Target: ATPase AAA-type core domain-containing protein, from Dysgonomonas sp.

Target sequence: MVIEQLYYYATHNPSFAGDLNKGILLQGKYGCGKTILLETYSLLHNHIVKKFCLNQPLLLFIKSVELQEQIIRQSVKMFVQRPLIIDEFGREPKTAQDYGNINRPISELLSLRSDAGTLTHGTTNFILDTLSSEEFYGRMIGYRLKAMFNFITLQGESRRH

Starting nanobody sequence: QVQLVESGGGLVQAGDSLRLSCAASGRTFSVYTMGWFRQAPGKERERVASINRGGRYTDYADSVKGRFTISRDNAKRTLYLQMNTLKPEDTAVYYCAAISLLGTVYWGQGTQVTVSS

In silico complex, binder last:
Amino acid sequence: MVIEQLYYYATHNPSFAGDLNKGILLQGKYGCGKTILLETYSLLHNHIVKKFCLNQPLLLFIKSVELQEQIIRQSVKMFVQRPLIIDEFGREPKTAQDYGNINRPISELLSLRSDAGTLTHGTTNFILDTLSSEEFYGRMIGYRLKAMFNFITLQGESRRH
Amino acid sequence: QVQLVESGGGLVQAGDSLRLSCAASGRTFSVYTMGWFRQAPGKERERVASINRGGRYTDYADSVKGRFTISRDNAKRTLYLQMNTLKPEDTAVYYCAAISLLGTVYWGQGTQVTVSS
């Protein structure tokens, strides 16, 4: 079921149950294969980009922690327009160490990408309610996540044989 | 899936211009990478130009750079190829292509372009 839906998405098949104009957010527990699925997708996507459209930016696959560090070093603007897969949404630091400066780089990026309509994919171990909590991204970003993504839950293993 | 119909081909003289159009049916035109390919008699089909889904990024075969321009209008579900300064070696059947994220290619029926010297 999930693999069939991802195949429909990747082939632009109208049988895809969600919105082909939105990105994919894979939800599931650690080790269920969601990172490998989207990393493989990025490699296939970039192969096609190289084969047919050589001048567009490649799809960047990057962990949320690493992306946050690069935004701090460079600028959020560098990441607004390029296609991204953000691995492990919510795993970046959420403590008060940046609160004195009110600096939440991933939240700012998500807001800007939602406004720009830029294709974004990702993975997360968290449900939307958790991502929408004040300790994570807050309710406003939570609403933007609904607008940006098709939410697909990936099960790690079946208990019913 | 997507159906593609090319038009605008014909017989022209060297140095002339033509504009090819490709009309798409179906609701998903805007998600495809699109391309123009051509095939001369006895030769393999070759890429002429390509354009990403948003229209922002284009690429061209070396043989047509500076002479041909690819564009798309997602609202009209139409792909274009403006061909200027045509040469006899541009003579071919030109095909519209819609390319999925996994590389599945949906082809049109083709339109003949013949450039006489």

Every structure, contact and change in binding described here is the computed judgement of a structure prediction model; nothing has been tested in the lab.

Variant 1: residue 101, CDR3

Q: The starting nanobody is the first template. What does p.Leu101Asp do?

A: It is predicted to improve binding, and the variant becomes the template. The starting design has no reliable predicted placement, so Leu101 has no contacts to compare. Asp101 hydrogen-bonds with the target's Tyr41, touches Ala10 and His12, and pairs backbone to backbone with Ala10. A likely reason is that a small, charged side chain suits this partly polar patch better than a greasy one.

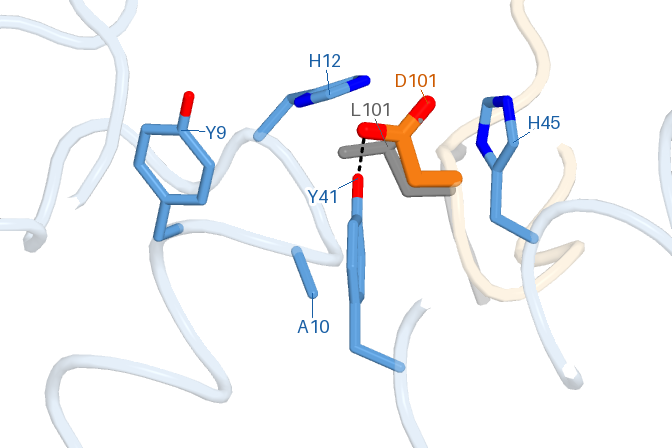
Asp101 after p.Leu101Asp, near the target's Ala10, His12 and Tyr41, with the old side chain gray, the new one orange and target residues blue. Dashes in these pictures mark polar contacts in a single prediction; some don't hold up in repeat predictions, and the text doesn't count them.

Variant 2: residues 50 and 52, CDR2

Q: How does the template respond to p.Ser50Gly together with p.Asn52Arg?

A: Predicted binding is essentially unchanged, and the template stays. Ser50's side chain had bonded to the backbone of the target's Phe52; Gly50 only grazes Cys53. Asn52 had bonded to Gln56, whereas Arg52 reaches Val49 and the backbone of Pro57. Elsewhere, the binder's Arg53 gains contact with Leu119, and Asp59 bonds to the backbone of Leu54. The gains may simply offset the losses.

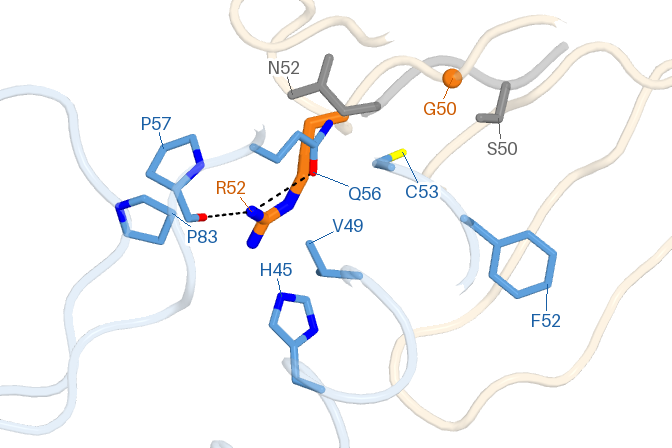
Gly50 and Arg52 after p.Ser50Gly and p.Asn52Arg, near the target's Phe52, Cys53, Gln56 and Pro57.

Variant 3: residue 99, CDR3

Q: Ile99 rests against the target's Phe52. What follows from p.Ile99Lys?

A: This variant scores far below the template, which is kept. The model no longer finds a dependable placement, so the contact with Phe52 cannot be counted on. The probable cause is charge: lysine brings a positive group to a spot where a greasy side chain had met an aromatic ring.

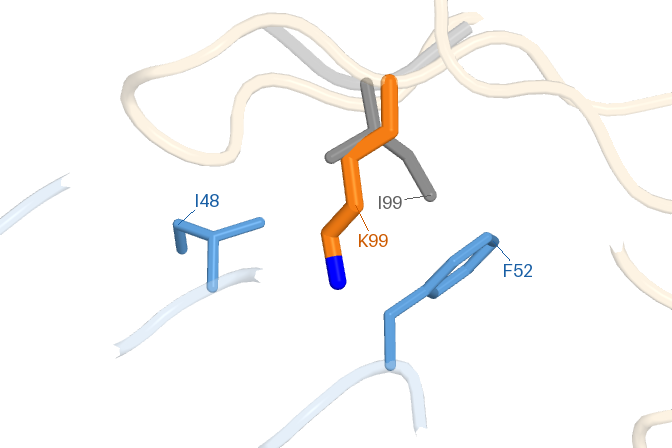
Lys99 after p.Ile99Lys, beside the target's Ile48 and Phe52.

Variant 4: residue 104, CDR3

Q: Thr104 sits near the edge of the contact, lightly touching the target's Thr11. What does p.Thr104Asp do?

A: It is predicted to impair binding severely, and the template is unchanged. No trustworthy placement remains. Aspartate adds a negative charge, which may be unwelcome here, but so slight an original contact does not explain so large a drop.

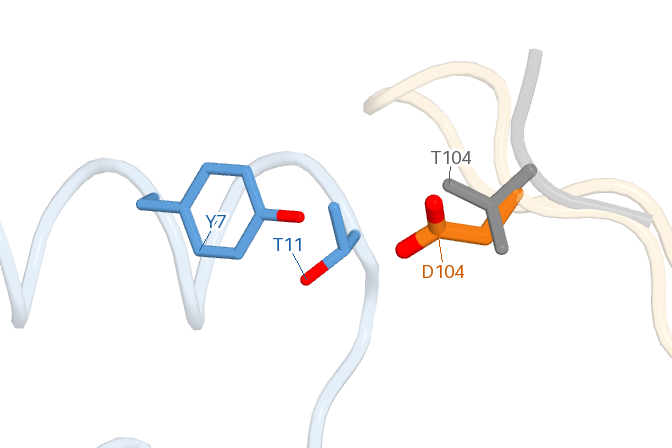
Asp104 from p.Thr104Asp, laid onto the earlier design's pose near the target's Tyr7 and Thr11.

Variant 5: residue 99, CDR3

Q: Back at Ile99, what if the side chain is removed altogether, with p.Ile99Gly?

A: Predicted binding is weaker, though the fall is smaller than with lysine, and the template stands. Again the model gives no firm placement. Glycine has no side chain to cover the target's Phe52, so lost greasy contact is the natural inference.

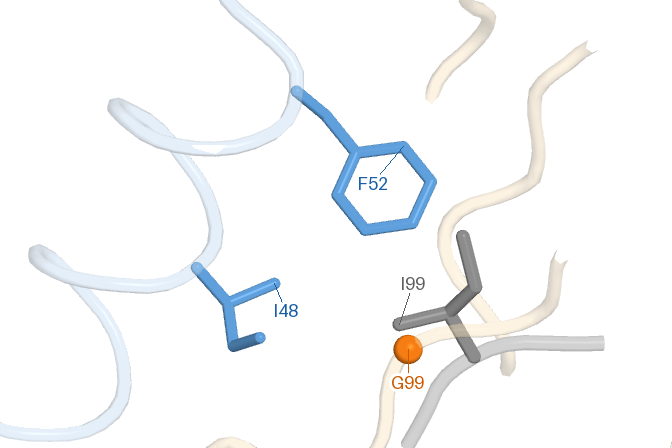
Gly99 after p.Ile99Gly, beside the target's Ile48 and Phe52.

Variant 6: residue 57, CDR2, and residue 102, CDR3

Q: What is the combined effect of p.Tyr57Thr and p.Leu102Trp?

A: The pair is expected to hurt binding badly, so the template remains. In it, Tyr57 lies against the target's Asn55, Gln56 and Pro57, while Leu102 fills a patch made by Tyr7, Ala10, Thr11 and Leu44. Neither set of contacts survives in a confident model. One side chain shrinks and the other grows, so poor fit is plausible at both sites, but the result cannot be assigned to either.

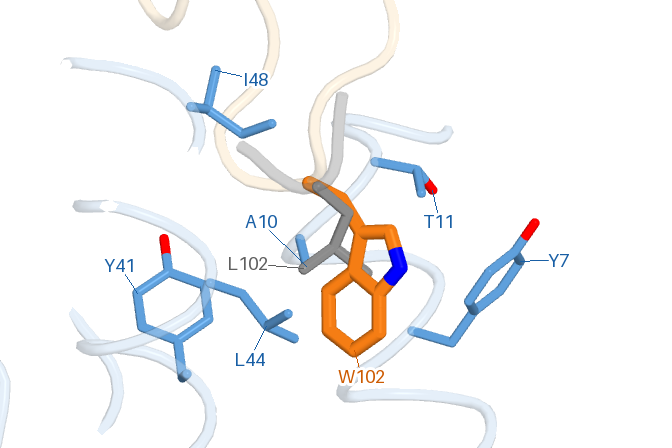
Trp102 after p.Leu102Trp, near the target's Tyr7, Ala10, Thr11 and Leu44.

Variant 7: residue 56, CDR2, and residue 101, CDR3

Q: Now p.Arg56Gly is paired with p.Asp101Leu. How does the variant compare?

A: It scores far below the template, which carries on. Arg56 had only brushed the target's Gln81; Asp101 had bonded to Tyr41 and paired with Ala10. The new model offers no reliable contacts. Losing the polar Asp101 may matter, since leucine cannot replace its side-chain hydrogen bond, but this pair does not separate the two replacements.

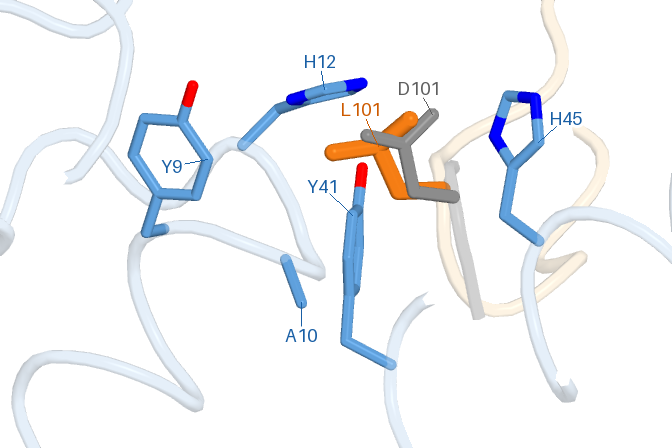
Leu101 after p.Asp101Leu, near the target's Ala10, His12 and Tyr41.

Variant 8: residue 101, CDR3

Q: What does a smaller greasy side chain do at the same position, with p.Asp101Val alone?

A: Predicted binding is reduced, and the template is retained. Val101 keeps the backbone pairing with the target's Ala10 and still touches Ala10 and Tyr41. It gives up the hydrogen bond to Tyr41 and the contact with His12, while meeting His45. Valine's lack of a polar group probably accounts for some of the loss.

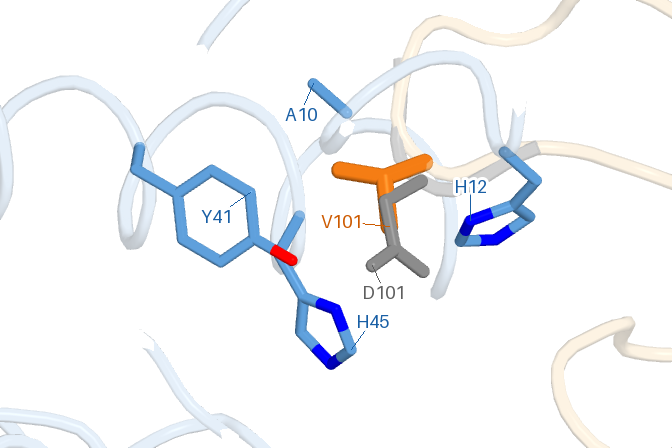
Val101 after p.Asp101Val, near the target's Ala10, Tyr41 and His45.

Variant 9: residue 32, CDR1, and residue 59, CDR2

Q: What happens when p.Tyr32Asn and p.Asp59Tyr are made together?

A: They are predicted to impair binding heavily, leaving the template in place. Tyr32 had rested on the target's His12 and bonded to its backbone; Asp59 had only light contact with Phe52, Cys53 and Leu54. The variant has no dependable placement. Asparagine lacks tyrosine's aromatic ring, a possible cause, but Tyr59 could equally be at fault.

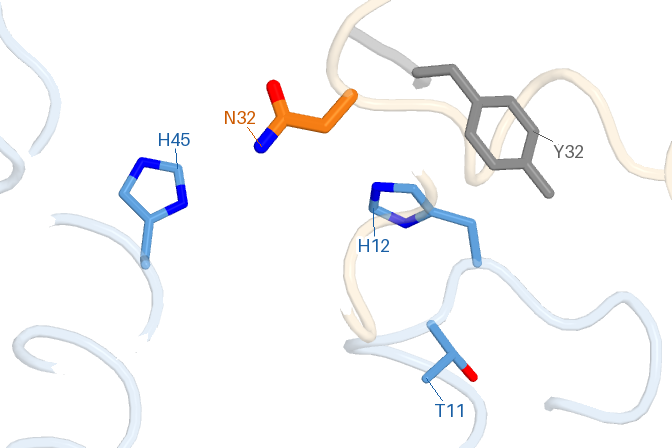
Asn32 from p.Tyr32Asn, laid onto the earlier design's pose near the target's Thr11, His12 and His45.

Variant 10: residues 50 and 53, CDR2

Q: And p.Ser50Asn with p.Arg53Leu?

A: Predicted binding is much weaker, and the template holds. Ser50's bond to the backbone of the target's Phe52 and Arg53's light touches on Leu20, Asn21 and Leu119 are no longer reliably modelled. Asn50 is bulkier than serine, and Leu53 has no charge; either could contribute, and the pair cannot say which.

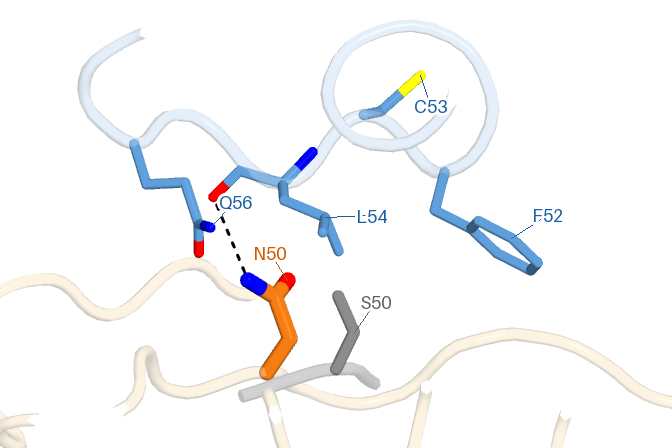
Asn50 after p.Ser50Asn, near the target's Phe52, Cys53, Leu54 and Gln56.

Variant 11: residue 101, CDR3

Q: Can an aromatic side chain take over from Asp101, with p.Asp101Tyr?

A: Not according to the model: the variant scores far below the template, which is kept. Asp101's contacts with the target's Ala10, His12 and Tyr41 give way to an uncertain placement. Tyrosine can form hydrogen bonds, so its much greater size is the likelier problem.

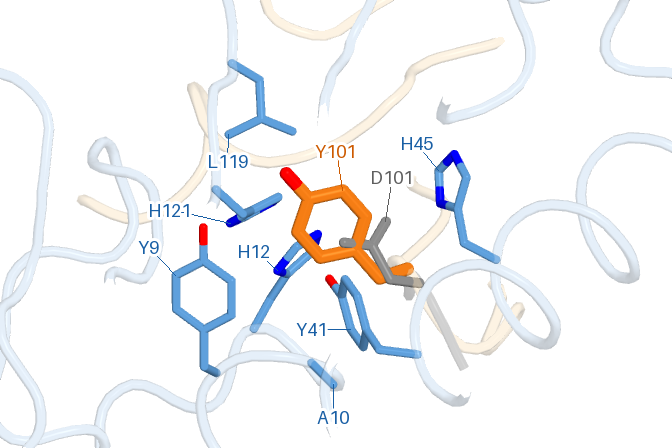
Tyr101 after p.Asp101Tyr, near the target's Ala10, His12, Tyr41 and His45.

Variant 12: residue 102, CDR3

Q: What does p.Leu102Pro do, made alone?

A: It is expected to hurt binding greatly, and the template does not change. Leu102's contacts with the target's Tyr7, Ala10, Thr11 and Leu44 have no reliable successor. Proline is greasy too, but smaller and more rigid, so it probably fills this patch less well.

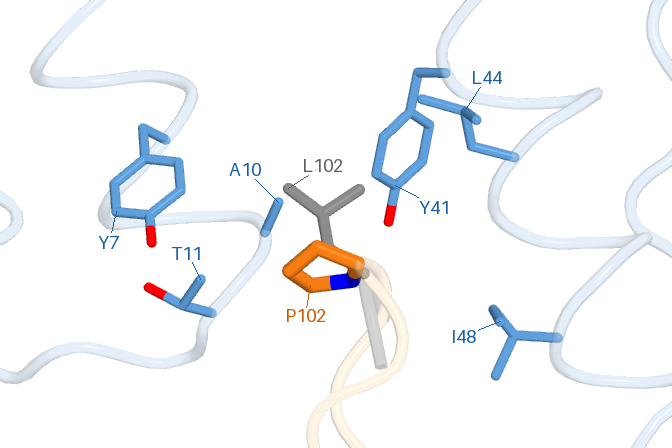
Pro102 after p.Leu102Pro, near the target's Tyr7, Ala10, Thr11 and Leu44.

Variant 13: residue 31, CDR1, and residue 99, CDR3

Q: What is the effect of p.Val31Thr combined with p.Ile99Phe?

A: Predicted binding is stronger, and this variant becomes the template. Thr31 keeps the backbone hydrogen bond to the target's His12 and adds one from its side chain, while losing touch with Asn21. Phe99 extends the old contact with Phe52 to Ile48 and Leu54. Arg47 also gains contacts with Cys53 and Leu54, and Thr28 with Pro14; Tyr57 loses Gln56, and Ser100 loses Thr11. A larger aromatic side chain plausibly covers the greasy patch better, but the two replacements are not separated.

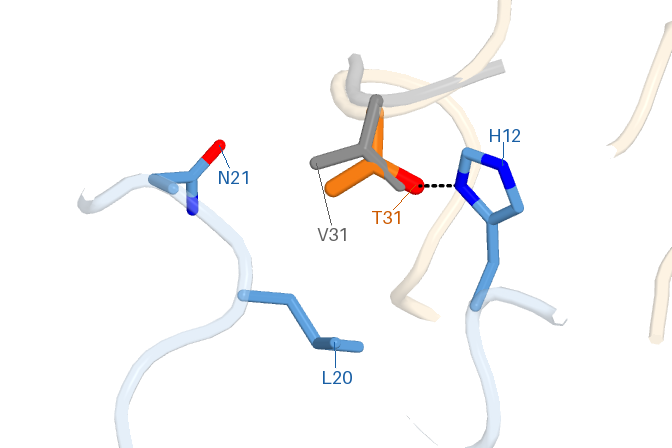
Thr31 after p.Val31Thr, near the target's His12, Leu20 and Asn21.

Variant 14: residue 101, CDR3

Q: The new template still carries Asp101. What does p.Asp101Val do in this setting?

A: This time it is predicted to improve binding, and the variant becomes the template. Asp101 had bonded to the target's Tyr41 and His45 and paired with Ala10. Val101 gives these up and lies against Tyr41, Leu44 and His45; Thr31 also loses its packing on His12. Greasy contact with Leu44 may help, yet the same replacement scored below the earlier template, so its value appears to depend on the surrounding residues.

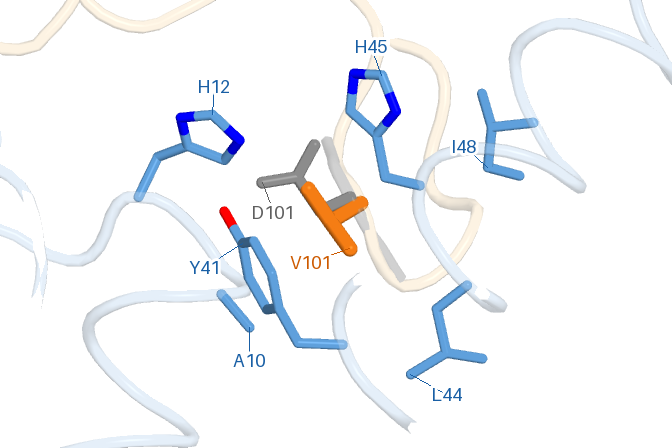
Val101 after p.Asp101Val in the newer template, near the target's Tyr41, Leu44 and His45.

Variant 15: residue 52, CDR2, and residue 102, CDR3

Q: How do p.Asn52Phe and p.Leu102Ile fare together?

A: The variant scores far below the template, which stays. Phe52 of the binder gains contact with the target's His45, Gln56 and Pro83 and keeps its backbone bond to Gln56. Ile102, however, retains only Thr11, losing Tyr7 and Ala10. Contacts made by Thr28, Thr31 and Tyr57 also disappear. Isoleucine is as greasy as leucine but differently shaped, so a poorer fit is possible; the pair leaves this unproven.

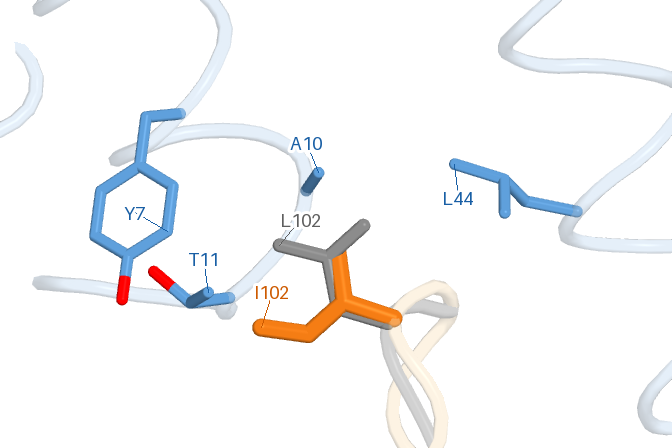
Ile102 after p.Leu102Ile, near the target's Tyr7, Ala10, Thr11 and Leu44.

Variant 16: residues 99 and 102, CDR3

Q: What if p.Leu102Ile is joined instead by p.Phe99Leu?

A: Predicted binding is again greatly reduced, and the template remains. Phe99's contacts with the target's Ile48, Phe52 and Leu54, and Leu102's with Tyr7, Ala10 and Thr11, are not recovered in any firm placement. Leu99 is smaller and lacks an aromatic ring, which may weaken coverage, but Ile102 is an equally open suspect.

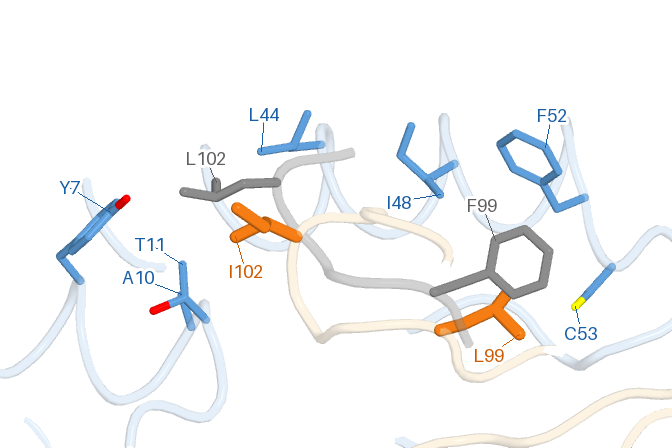
Leu99 and Ile102 after p.Phe99Leu and p.Leu102Ile, near the target's Tyr7, Thr11, Ile48 and Phe52.

Variant 17: residues 99 and 103, CDR3

Q: What do p.Phe99Tyr and p.Gly103Leu do as a pair?

A: They are predicted to impair binding strongly, so the template is kept. Surprisingly, Tyr99 still meets the target's Ile48, Phe52 and Leu54, Leu103 packs against Ile48 where Gly103 had only grazed it, and Ser100 gains a bond to the backbone of Ala10. These contacts do not explain the fall. Tyrosine's added polar group may sit poorly in greasy surroundings, but that is only a possibility.

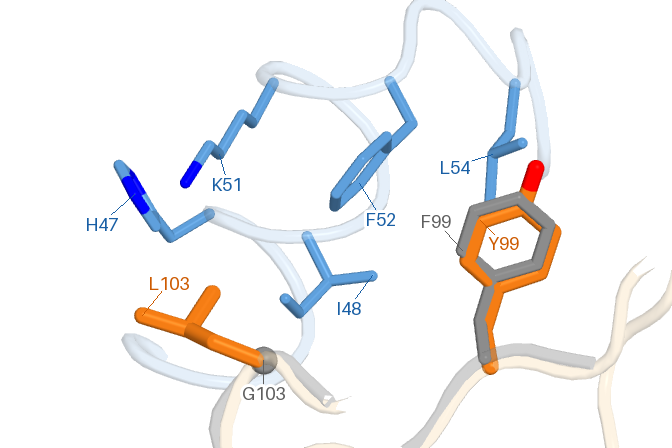
Tyr99 and Leu103 after p.Phe99Tyr and p.Gly103Leu, near the target's Ile48, Phe52 and Leu54.

Variant 18: residue 59, CDR2, and residue 104, CDR3

Q: Finally, what comes of p.Asp59Thr with p.Thr104Ser?

A: Predicted binding is improved, and the variant becomes the template. Asp59 had bonded to the target's Asn55; Thr59 still touches Asn55 but bonds to the backbone of Leu54. Residue 104 has no steady contact before or after. Ser100 and Leu102 each gain a hydrogen bond with Ala10, while Thr28 loses His12 and Ser50 loses its packing on Gln56. Removing a negative charge while keeping a polar group may suit this site, though the pair does not isolate the effect.

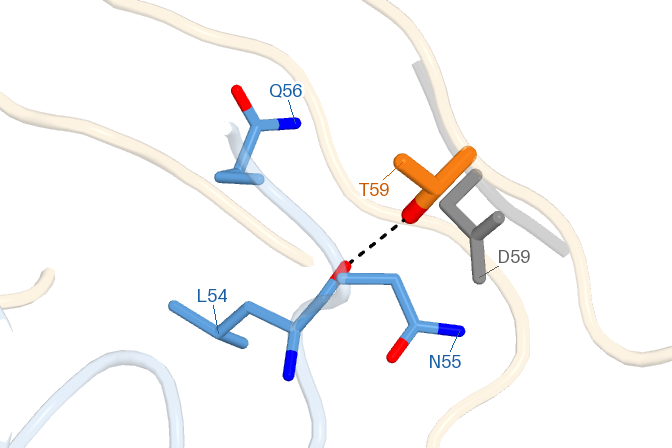
Thr59 after p.Asp59Thr, near the target's Leu54, Asn55 and Gln56.

The best design overall is this last template. It differs from the start by p.Val31Thr, p.Asp59Thr, p.Ile99Phe, p.Leu101Val and p.Thr104Ser, and is predicted to bind far better.

Final nanobody sequence: QVQLVESGGGLVQAGDSLRLSCAASGRTFSTYTMGWFRQAPGKERERVASINRGGRYTTYADSVKGRFTISRDNAKRTLYLQMNTLKPEDTAVYYCAAFSVLGSVYWGQGTQVTVSS

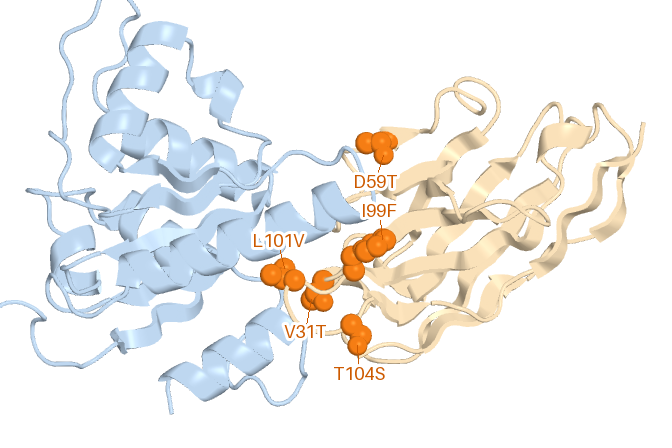
The whole final complex, with the target pale blue, the binder pale orange and the side chains that differ from the start as orange spheres.

What this target wants from a binder

The predictions favor a CDR3 that presents greasy side chains of the right size. Position 99 faces the target's Ile48, Phe52 and Leu54 and favors phenylalanine; lysine and glycine each score lower alone, while leucine and tyrosine fail only in pairs. Position 102 favors leucine against Tyr7, Ala10 and Thr11. Proline fails there alone; tryptophan and isoleucine fail in company.

Position 101 depends on its setting. Aspartate serves the earlier template and valine the later one, while tyrosine looks too large. Position 104 does not favor aspartate, although its contacts give little reason.

Around these, polar side chains are favored: Thr31 at His12, Ser50 and Thr59 at the backbone of Leu54, and Arg53 at Leu20 and Asn21. Tyr32 and Tyr57 add aromatic contact with His12 and with Gln56 and Pro57. The evidence for these outer positions comes from paired replacements, so it is suggestive rather than settled. The safest course the predictions support is to keep them, avoid charge at position 99, and retest position 101 whenever its neighbours change.